# Fitting a helical minibinder to flavin reductase

This site on an Acidobacteriota flavin reductase posed a problem of mixed chemistry. Its helices presented arginines close to aspartate and glutamate, while nearby loops and strands offered leucine, proline, histidine and tyrosine. A binder side chain reaching for one partner could easily end up beside a like charge, or shield a polar group from water without giving it anything in return.

Target sequence: MPVTPDDFRAALSRFPSGITVVTSRGRAGEFHGITVSAFCSVSLDPPLVLVCIEKTTGSHDAVNETKTFAVNILGTGQDDLSERFSLPSMDKFDGVDLRTGFGGIPLLAAALVTLQCRLRNAYDGGDHTIFVGEDEDVSIRDGNPLVYFHGLYRDLHEA

Starting minibinder, 91 residues: HREPLSKREVLEVLIEIADKYLEKVLEEGMDLYDAVEMLKREFMDFMAENKVPGKLMRAVMRAVNRIAQDSGGSAELVFRRIKEALRELLR

Predicted complex (target, then binder):
Amino acid sequence: MPVTPDDFRAALSRFPSGITVVTSRGRAGEFHGITVSAFCSVSLDPPLVLVCIEKTTGSHDAVNETKTFAVNILGTGQDDLSERFSLPSMDKFDGVDLRTGFGGIPLLAAALVTLQCRLRNAYDGGDHTIFVGEDEDVSIRDGNPLVYFHGLYRDLHEA
Amino acid sequence: HREPLSKREVLEVLIEIADKYLEKVLEEGMDLYDAVEMLKREFMDFMAENKVPGKLMRAVMRAVNRIAQDSGGSAELVFRRIKEALRELLR
């Protein structure tokens, strides 16, 4: 029997995750950003990560076009950024504090970590594409991560 | 070619979605936070499909997240606070 989408989402919600925003720049120079929790490290040497992006999004097309993207790992208190980039609105970047990465890629200035990546491979993942990128630049700020678990943004507590 | 929905029309649909998920929790035993997550997805889909302004969409989602995260109460309390916030945002 096929697993329903609701059951699948409920099961996956029990796996706590960090939250990223994947940013990219399209061929016409426009900025794209999309919230992604499907992120993991792949390799240390060479340094590779993957992100899964839905095939119907502008971010998907932008990554394929320019072969570059940035992973912006979000920190505590940045649930508003997570929500902003999970919505399909045209004004996602309005008022967002940005830095400029290589090739003009937008970076979220306040992100806990940024990874600037060059696309290495793209694999079919059903309704998503699995993009494997080689990390070519890293920035790290002090702070704790934004966590998502069981439908809620969570803070790490030092009990 | 649909006319843009008014704030009142948006509110009415979001309230219906909230009431649907409250009923699923109370009558069908759905987990409260699974229901909130599904409510958020339906809110996003509806508002995007009907071209609700991005700033308003973000305000709605922020309110839902904060209420769900801050509430230690019953499903009735969580959903009541959500509906109250929607009425304020979409007045």

All structures and effects on binding described here came from computation, and none was measured. Each variant was built on the current lead, meaning the best design up to that point, and compared with it.

## Helices 2 and 3 against the target's 148–153 segment

Q69W, on binder helix 3, was computed to be unfavorable. The glutamine had rested against target Leu152 and hydrogen-bonded to the backbone of target Tyr153. With tryptophan, no reliable bound arrangement emerged, so its contacts could not be described. The large ring may have been hard to accommodate, and the starting design remained the current lead.

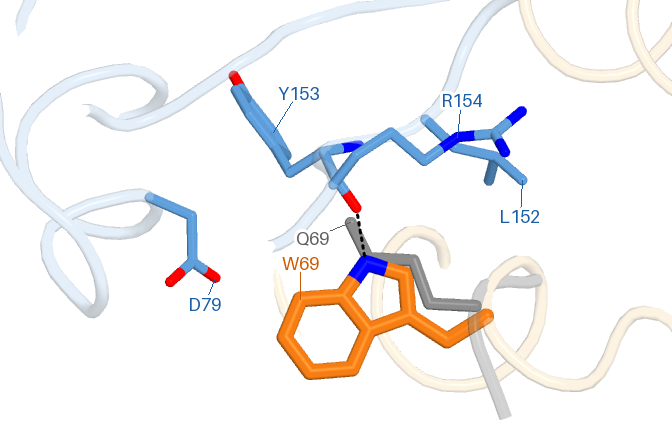
Q69W is shown near target Leu152 and Tyr153, with the old side chain in gray, the new one in orange and target residues in blue. Dashes in these pictures mark polar contacts in a single prediction; the text follows the consensus of the predictions, so the two can differ.

On helix 2, E37M was computed to be favorable and became the current lead. Glutamate had lain against target Gly151 alone, whereas methionine also reached target Arg9 and Ser13. A flexible, uncharged chain probably covered this patch better and avoided the cost of partly burying a carboxylate. The gain came even though binder Lys40 lost its hydrogen bond to target Tyr148.

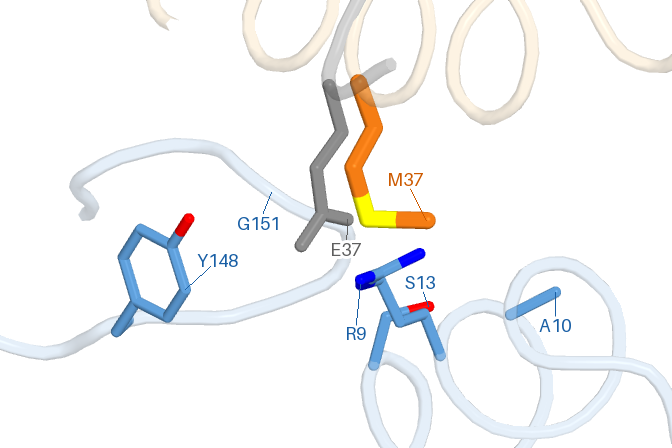
E37M is shown with target Arg9, Ser13, Tyr148 and Gly151.

M37Y, at the same position, came out as unfavorable in the calculation. Tyrosine kept the contact with target Arg9 but gave up Ser13 and Gly151. This suggested that shape mattered more than bulk, since a rigid ring cannot bend along a surface as methionine can. Binder Met37 was carried forward.

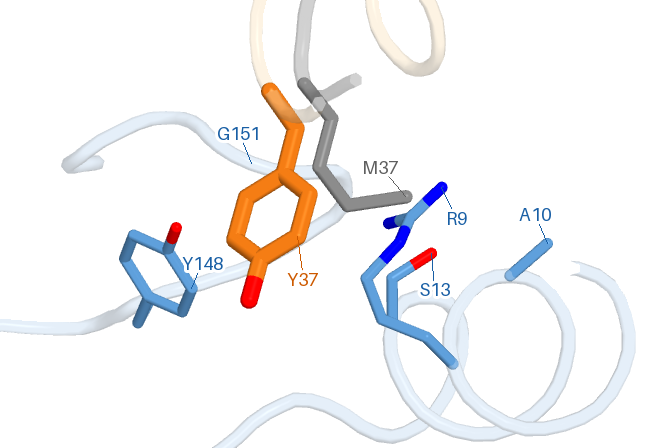
M37Y is shown with target Arg9, Ser13 and Gly151.

## Opposite target Arg14 and Arg84

D34L, on helix 2, was computed to be strongly unfavorable. Binder Asp34 had formed a salt bridge with target Arg14 and a hydrogen bond with target His150. Leucine has a similar branched outline but can make neither interaction, which probably explained the result. The variant could not be placed on the target with confidence.

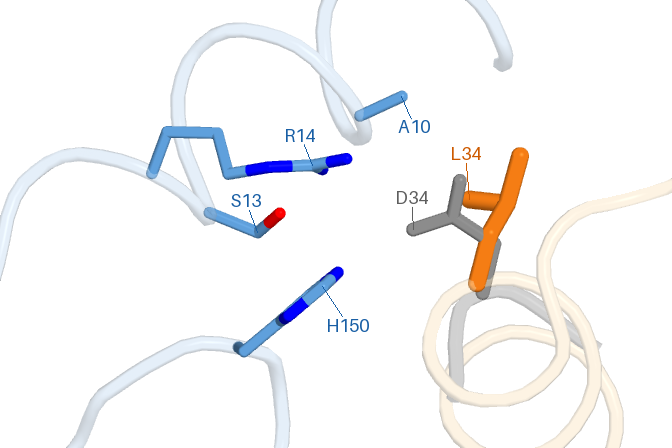
D34L is shown beside target Arg14 and His150.

The conservative helix 3 mutation R58K was predicted to be unfavorable. Arginine had sat near the like charge of target Arg84, but it also lay against that residue and target Leu87, and formed a salt bridge with target Asp91. Lysine kept only the proximity to Arg84, apparently retaining the repulsion without the compensation. Packing was also lost between binder Arg62 and target Asp80, and between binder Asn65 and target Tyr153.

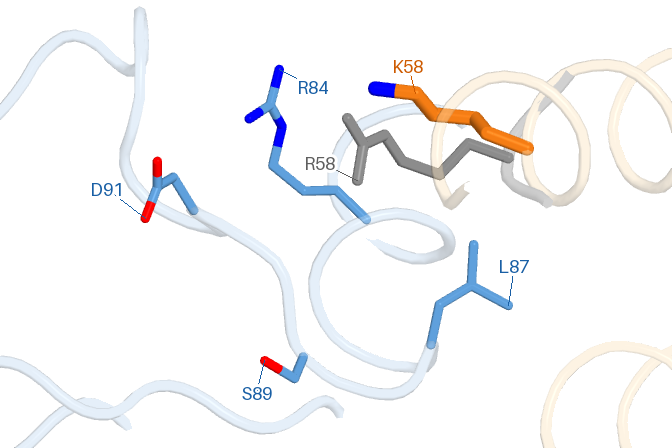
R58K is shown with target Arg84, Leu87 and Asp91.

For D34V, the computed effect was strongly unfavorable. As with leucine, there was no dependable bound structure to inspect. That nonpolar residues of different sizes both fared so poorly pointed to the missing polar bonds with target Arg14 and His150, and binder Asp34 stayed.

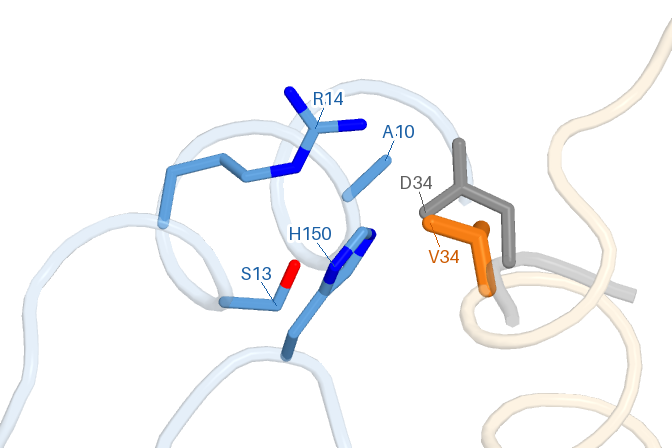
D34V is shown beside target Arg14 and His150.

R58L was computed to be favorable and joined E37M in the current lead. Leucine gave up the salt bridge to target Asp91 and settled against target Glu83, whose side chain has nonpolar carbons beneath its charged tip. It also removed a positive charge from beside target Arg84. Taken with the lysine result, this suggested that neutral packing was worth more here than a salt bridge that came with repulsion.

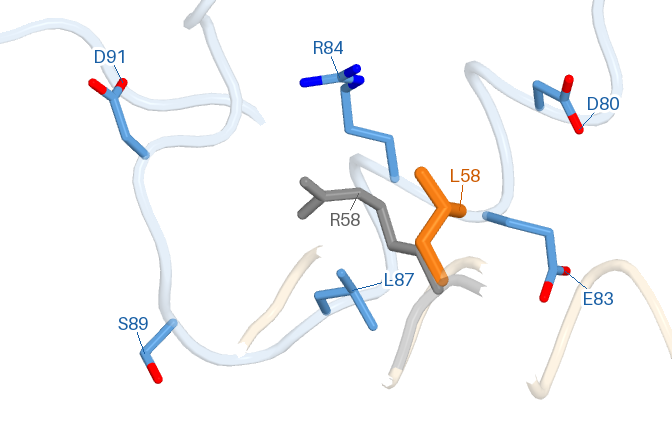
R58L is shown with target Glu83, Arg84, Leu87 and Asp91.

## Around target Glu83 and the Leu87 loop

A48S, on helix 2, was computed to be neutral and was not kept. Alanine and serine both sat against target Pro88, and the added hydroxyl found no hydrogen-bond partner on the target. Either small residue seemed adequate.

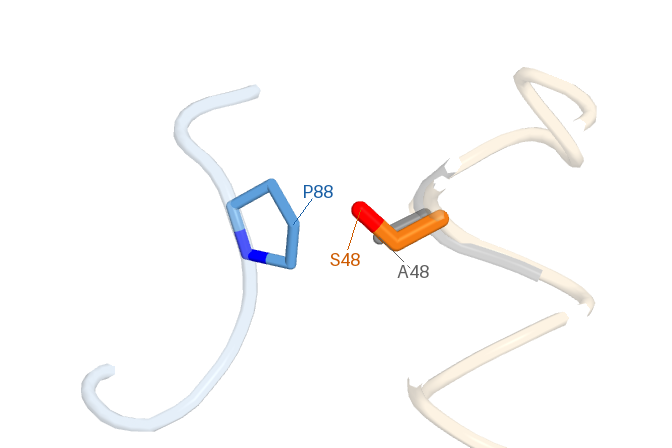
A48S is shown next to target Pro88.

The pair M38K+M61R was computed to be strongly unfavorable. On helix 2, binder Met38 had contacted target Asp6, but lysine found no lasting partner despite its complementary charge. On helix 3, binder Met61 had only grazed target Glu83, while arginine made a salt bridge to it and hydrogen bonds to its backbone and to target Ser86.

Contacts also shifted farther away. Binder Tyr33 gained hydrogen bonds to target Arg154 and the His150 backbone, and binder Asn65 met target Leu152. However, binder Asp31, Met37 and Met44 lost their respective contacts with target His150, Ser13 and Leu87. The new bonds may have come at the expense of the overall fit, although neither mutation was tested alone.

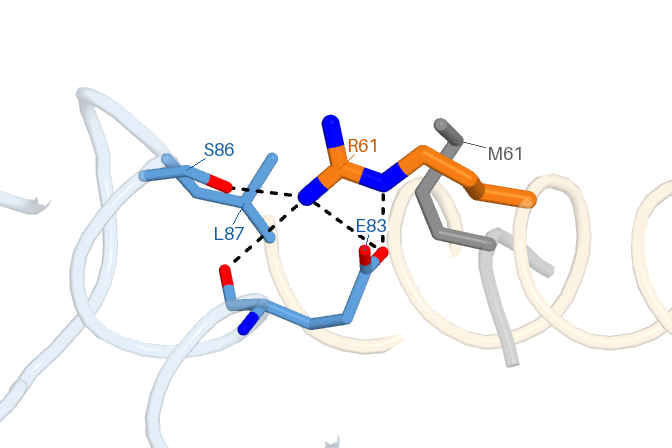
M61R is shown with target Glu83, Ser86 and Leu87.

L22A+M44K gave a favorable computed result, and both mutations entered the current lead. Binder position 22, on helix 1, had no persistent contact with the target before or after. On helix 2, Lys44 preserved methionine's contact with target Leu87 and added a hydrogen bond to target Ser86. Lysine's hydrocarbon stem and polar tip plausibly suited these neighbors, but a contribution from L22A could not be excluded.

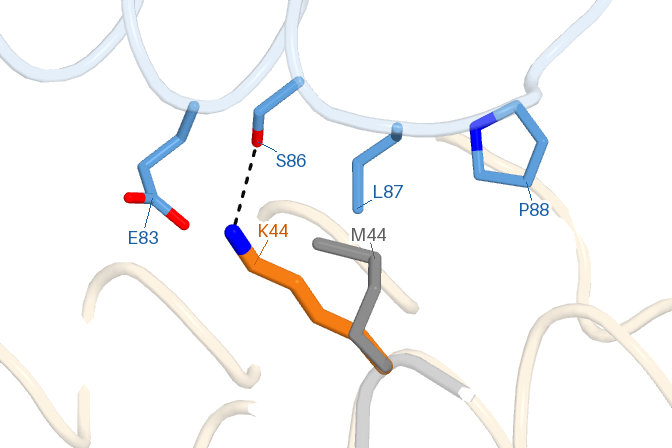
M44K is shown with target Ser86, Leu87 and Pro88.

N65Y, on helix 3, made no appreciable computed difference. Asparagine had leaned on target Tyr153, and tyrosine kept that contact, reached target Asp79 and Glu83, and hydrogen-bonded to Asp79 and Asp80. Binder Lys40 and Arg66 gained salt bridges to target Glu83 and Asp80, respectively. Meanwhile, binder Lys40 lost its bond to the target Gly151 backbone, and binder Ala68 left target Leu152. Gains and losses may have canceled, and asparagine was retained.

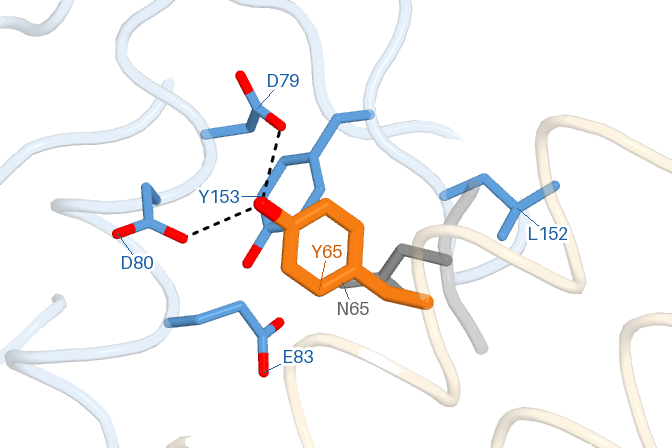
N65Y is shown with target Asp79, Asp80, Glu83 and Tyr153.

## The start of helix 2 and target His150

Y33L was computed to be neutral, leaving the current lead unchanged. Leucine lay against target His150 and Leu152 just as tyrosine had. The position therefore appeared to need nonpolar surface more than an aromatic ring or a hydroxyl.

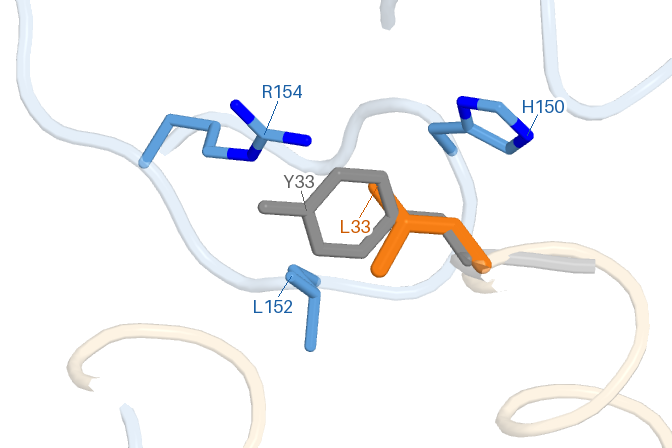
Y33L is shown with target His150 and Leu152.

Together, Y33Q+D34T were computed to be unfavorable. Binder Gln33 stayed against target His150 and hydrogen-bonded to it and to target Arg154, but lost the Leu152 contact. Binder Thr34 kept a hydrogen bond to target His150 without the salt bridge to Arg14. Losing that charge pair was a likely cause, consistent with D34L and D34V, though the effects of the two mutations were not separated.

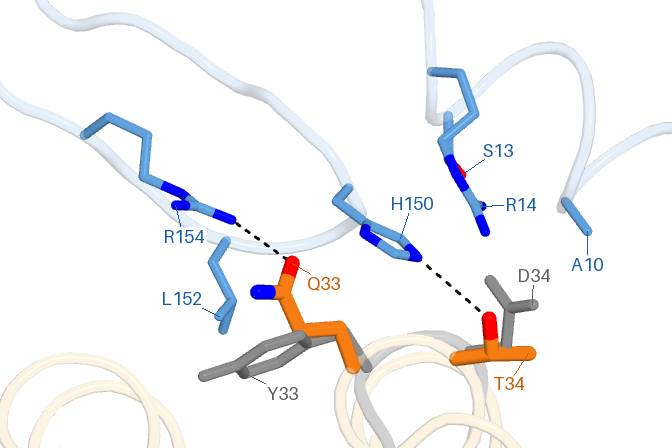
Y33Q+D34T is shown with target Arg14, His150, Leu152 and Arg154.

Y33L+M38S came out about level with the current lead and was not adopted. Leucine again covered target His150 and Leu152, while serine only brushed target Asp6, where methionine had made fuller contact. Binder Met37 exchanged target Arg9 for His150. Since Y33L alone had been neutral, the bulk of binder Met38 seemed to contribute little.

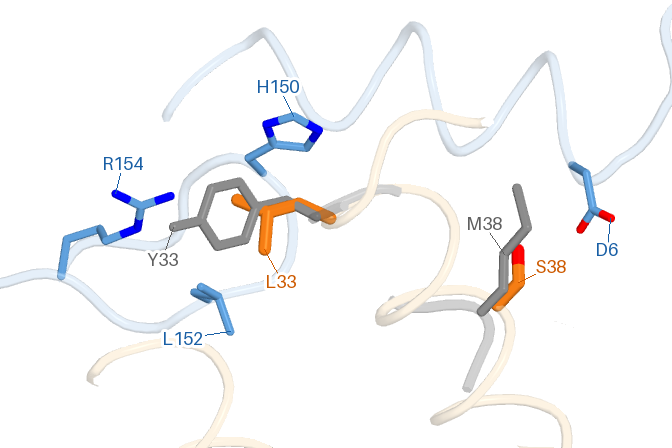
Y33L+M38S is shown with target Asp6, His150 and Leu152.

## Along binder helices 2, 3 and 4

The computed effect of K44W was unfavorable. Tryptophan spread across target Ser86, Leu87 and Pro88, but lacked lysine's hydrogen bond to Ser86. Methionine had lacked it too, supporting the inference that a polar tip was more useful here than broader coverage. Binder Lys44 stayed.

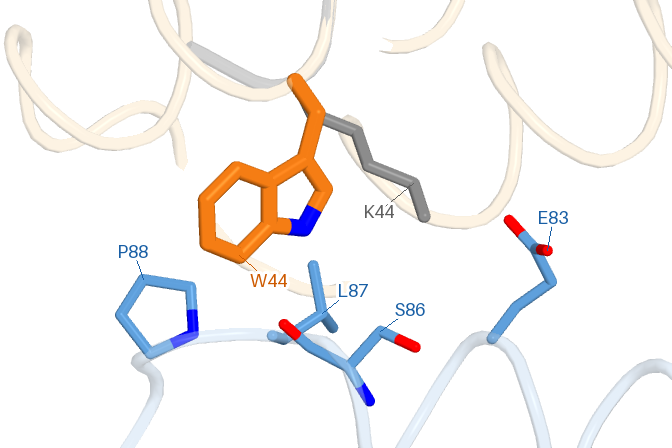
K44W is shown with target Ser86, Leu87 and Pro88.

N65L was computed to be neutral and was set aside. Leucine kept asparagine's contact with target Tyr153 and added target Glu83. As with N65Y, binder Lys40 traded the target Gly151 backbone for a salt bridge to Glu83, and binder Ala68 lost target Leu152. Binder Lys44 also moved its hydrogen bond from the side chain of target Ser86 to its backbone. Contacts again seemed to be redistributed without net benefit.

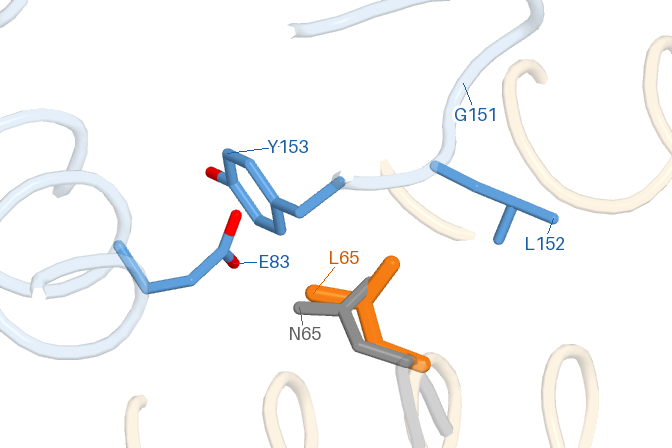
N65L is shown with target Glu83, Gly151, Leu152 and Tyr153.

L86V, on binder helix 4, left the prediction essentially unchanged and was not kept. Neither leucine nor valine made sustained contact with the target, so the interface probably had little to gain or lose.

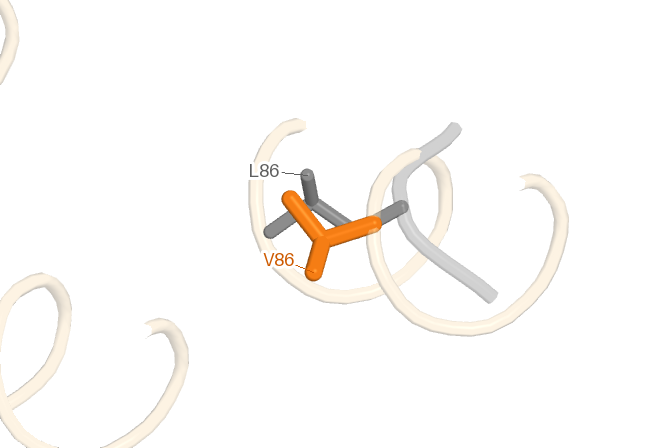
L86V is shown with no target residue near enough to draw.

## The interface as a whole

The best design overall carried L22A+E37M+M44K+R58L. It was computed to be far more favorable than the start, and its interface was predicted with confidence.

Final sequence: HREPLSKREVLEVLIEIADKYAEKVLEEGMDLYDAVMMLKREFKDFMAENKVPGKLMLAVMRAVNRIAQDSGGSAELVFRRIKEALRELLR

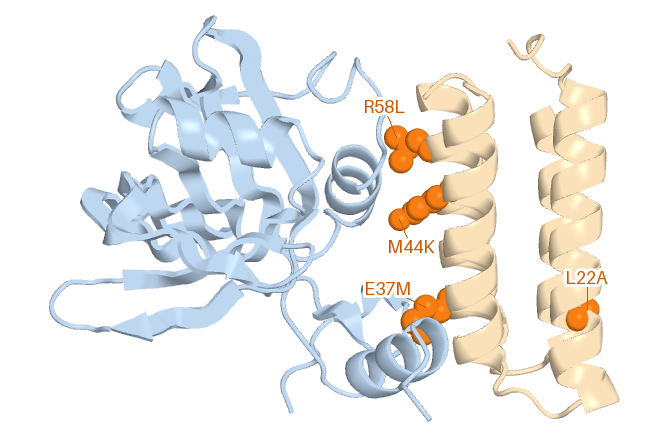
The whole final complex is shown with the target in pale blue, the binder in pale orange and the side chains that differ from the start as orange spheres.

The predictions most clearly favored aspartate at binder position 34, paired with target Arg14 and His150. They also favored flexible methionine at 37 across target Arg9, Ser13 and Gly151, and neutral leucine at 58 against target Glu83 and Leu87. At binder position 44 they preferred lysine, which lay along target Leu87 while bonding to Ser86.

Around these, binder Asp31 bonded to target His150, binder Lys40 to the target Gly151 backbone and binder Arg62 to target Asp80, though none of those positions was varied. Binder position 33 accepted tyrosine or leucine, 48 accepted alanine or serine, and 65 tolerated larger residues without improvement.

The predictions argued against nonpolar replacements for binder Asp34, positive charge at 58 beside target Arg84, the M38K+M61R combination, and the bulky aromatics tried at 37, 44 and 69. Extra contacts alone were a poor guide to predicted binding, particularly when they displaced others across the interface.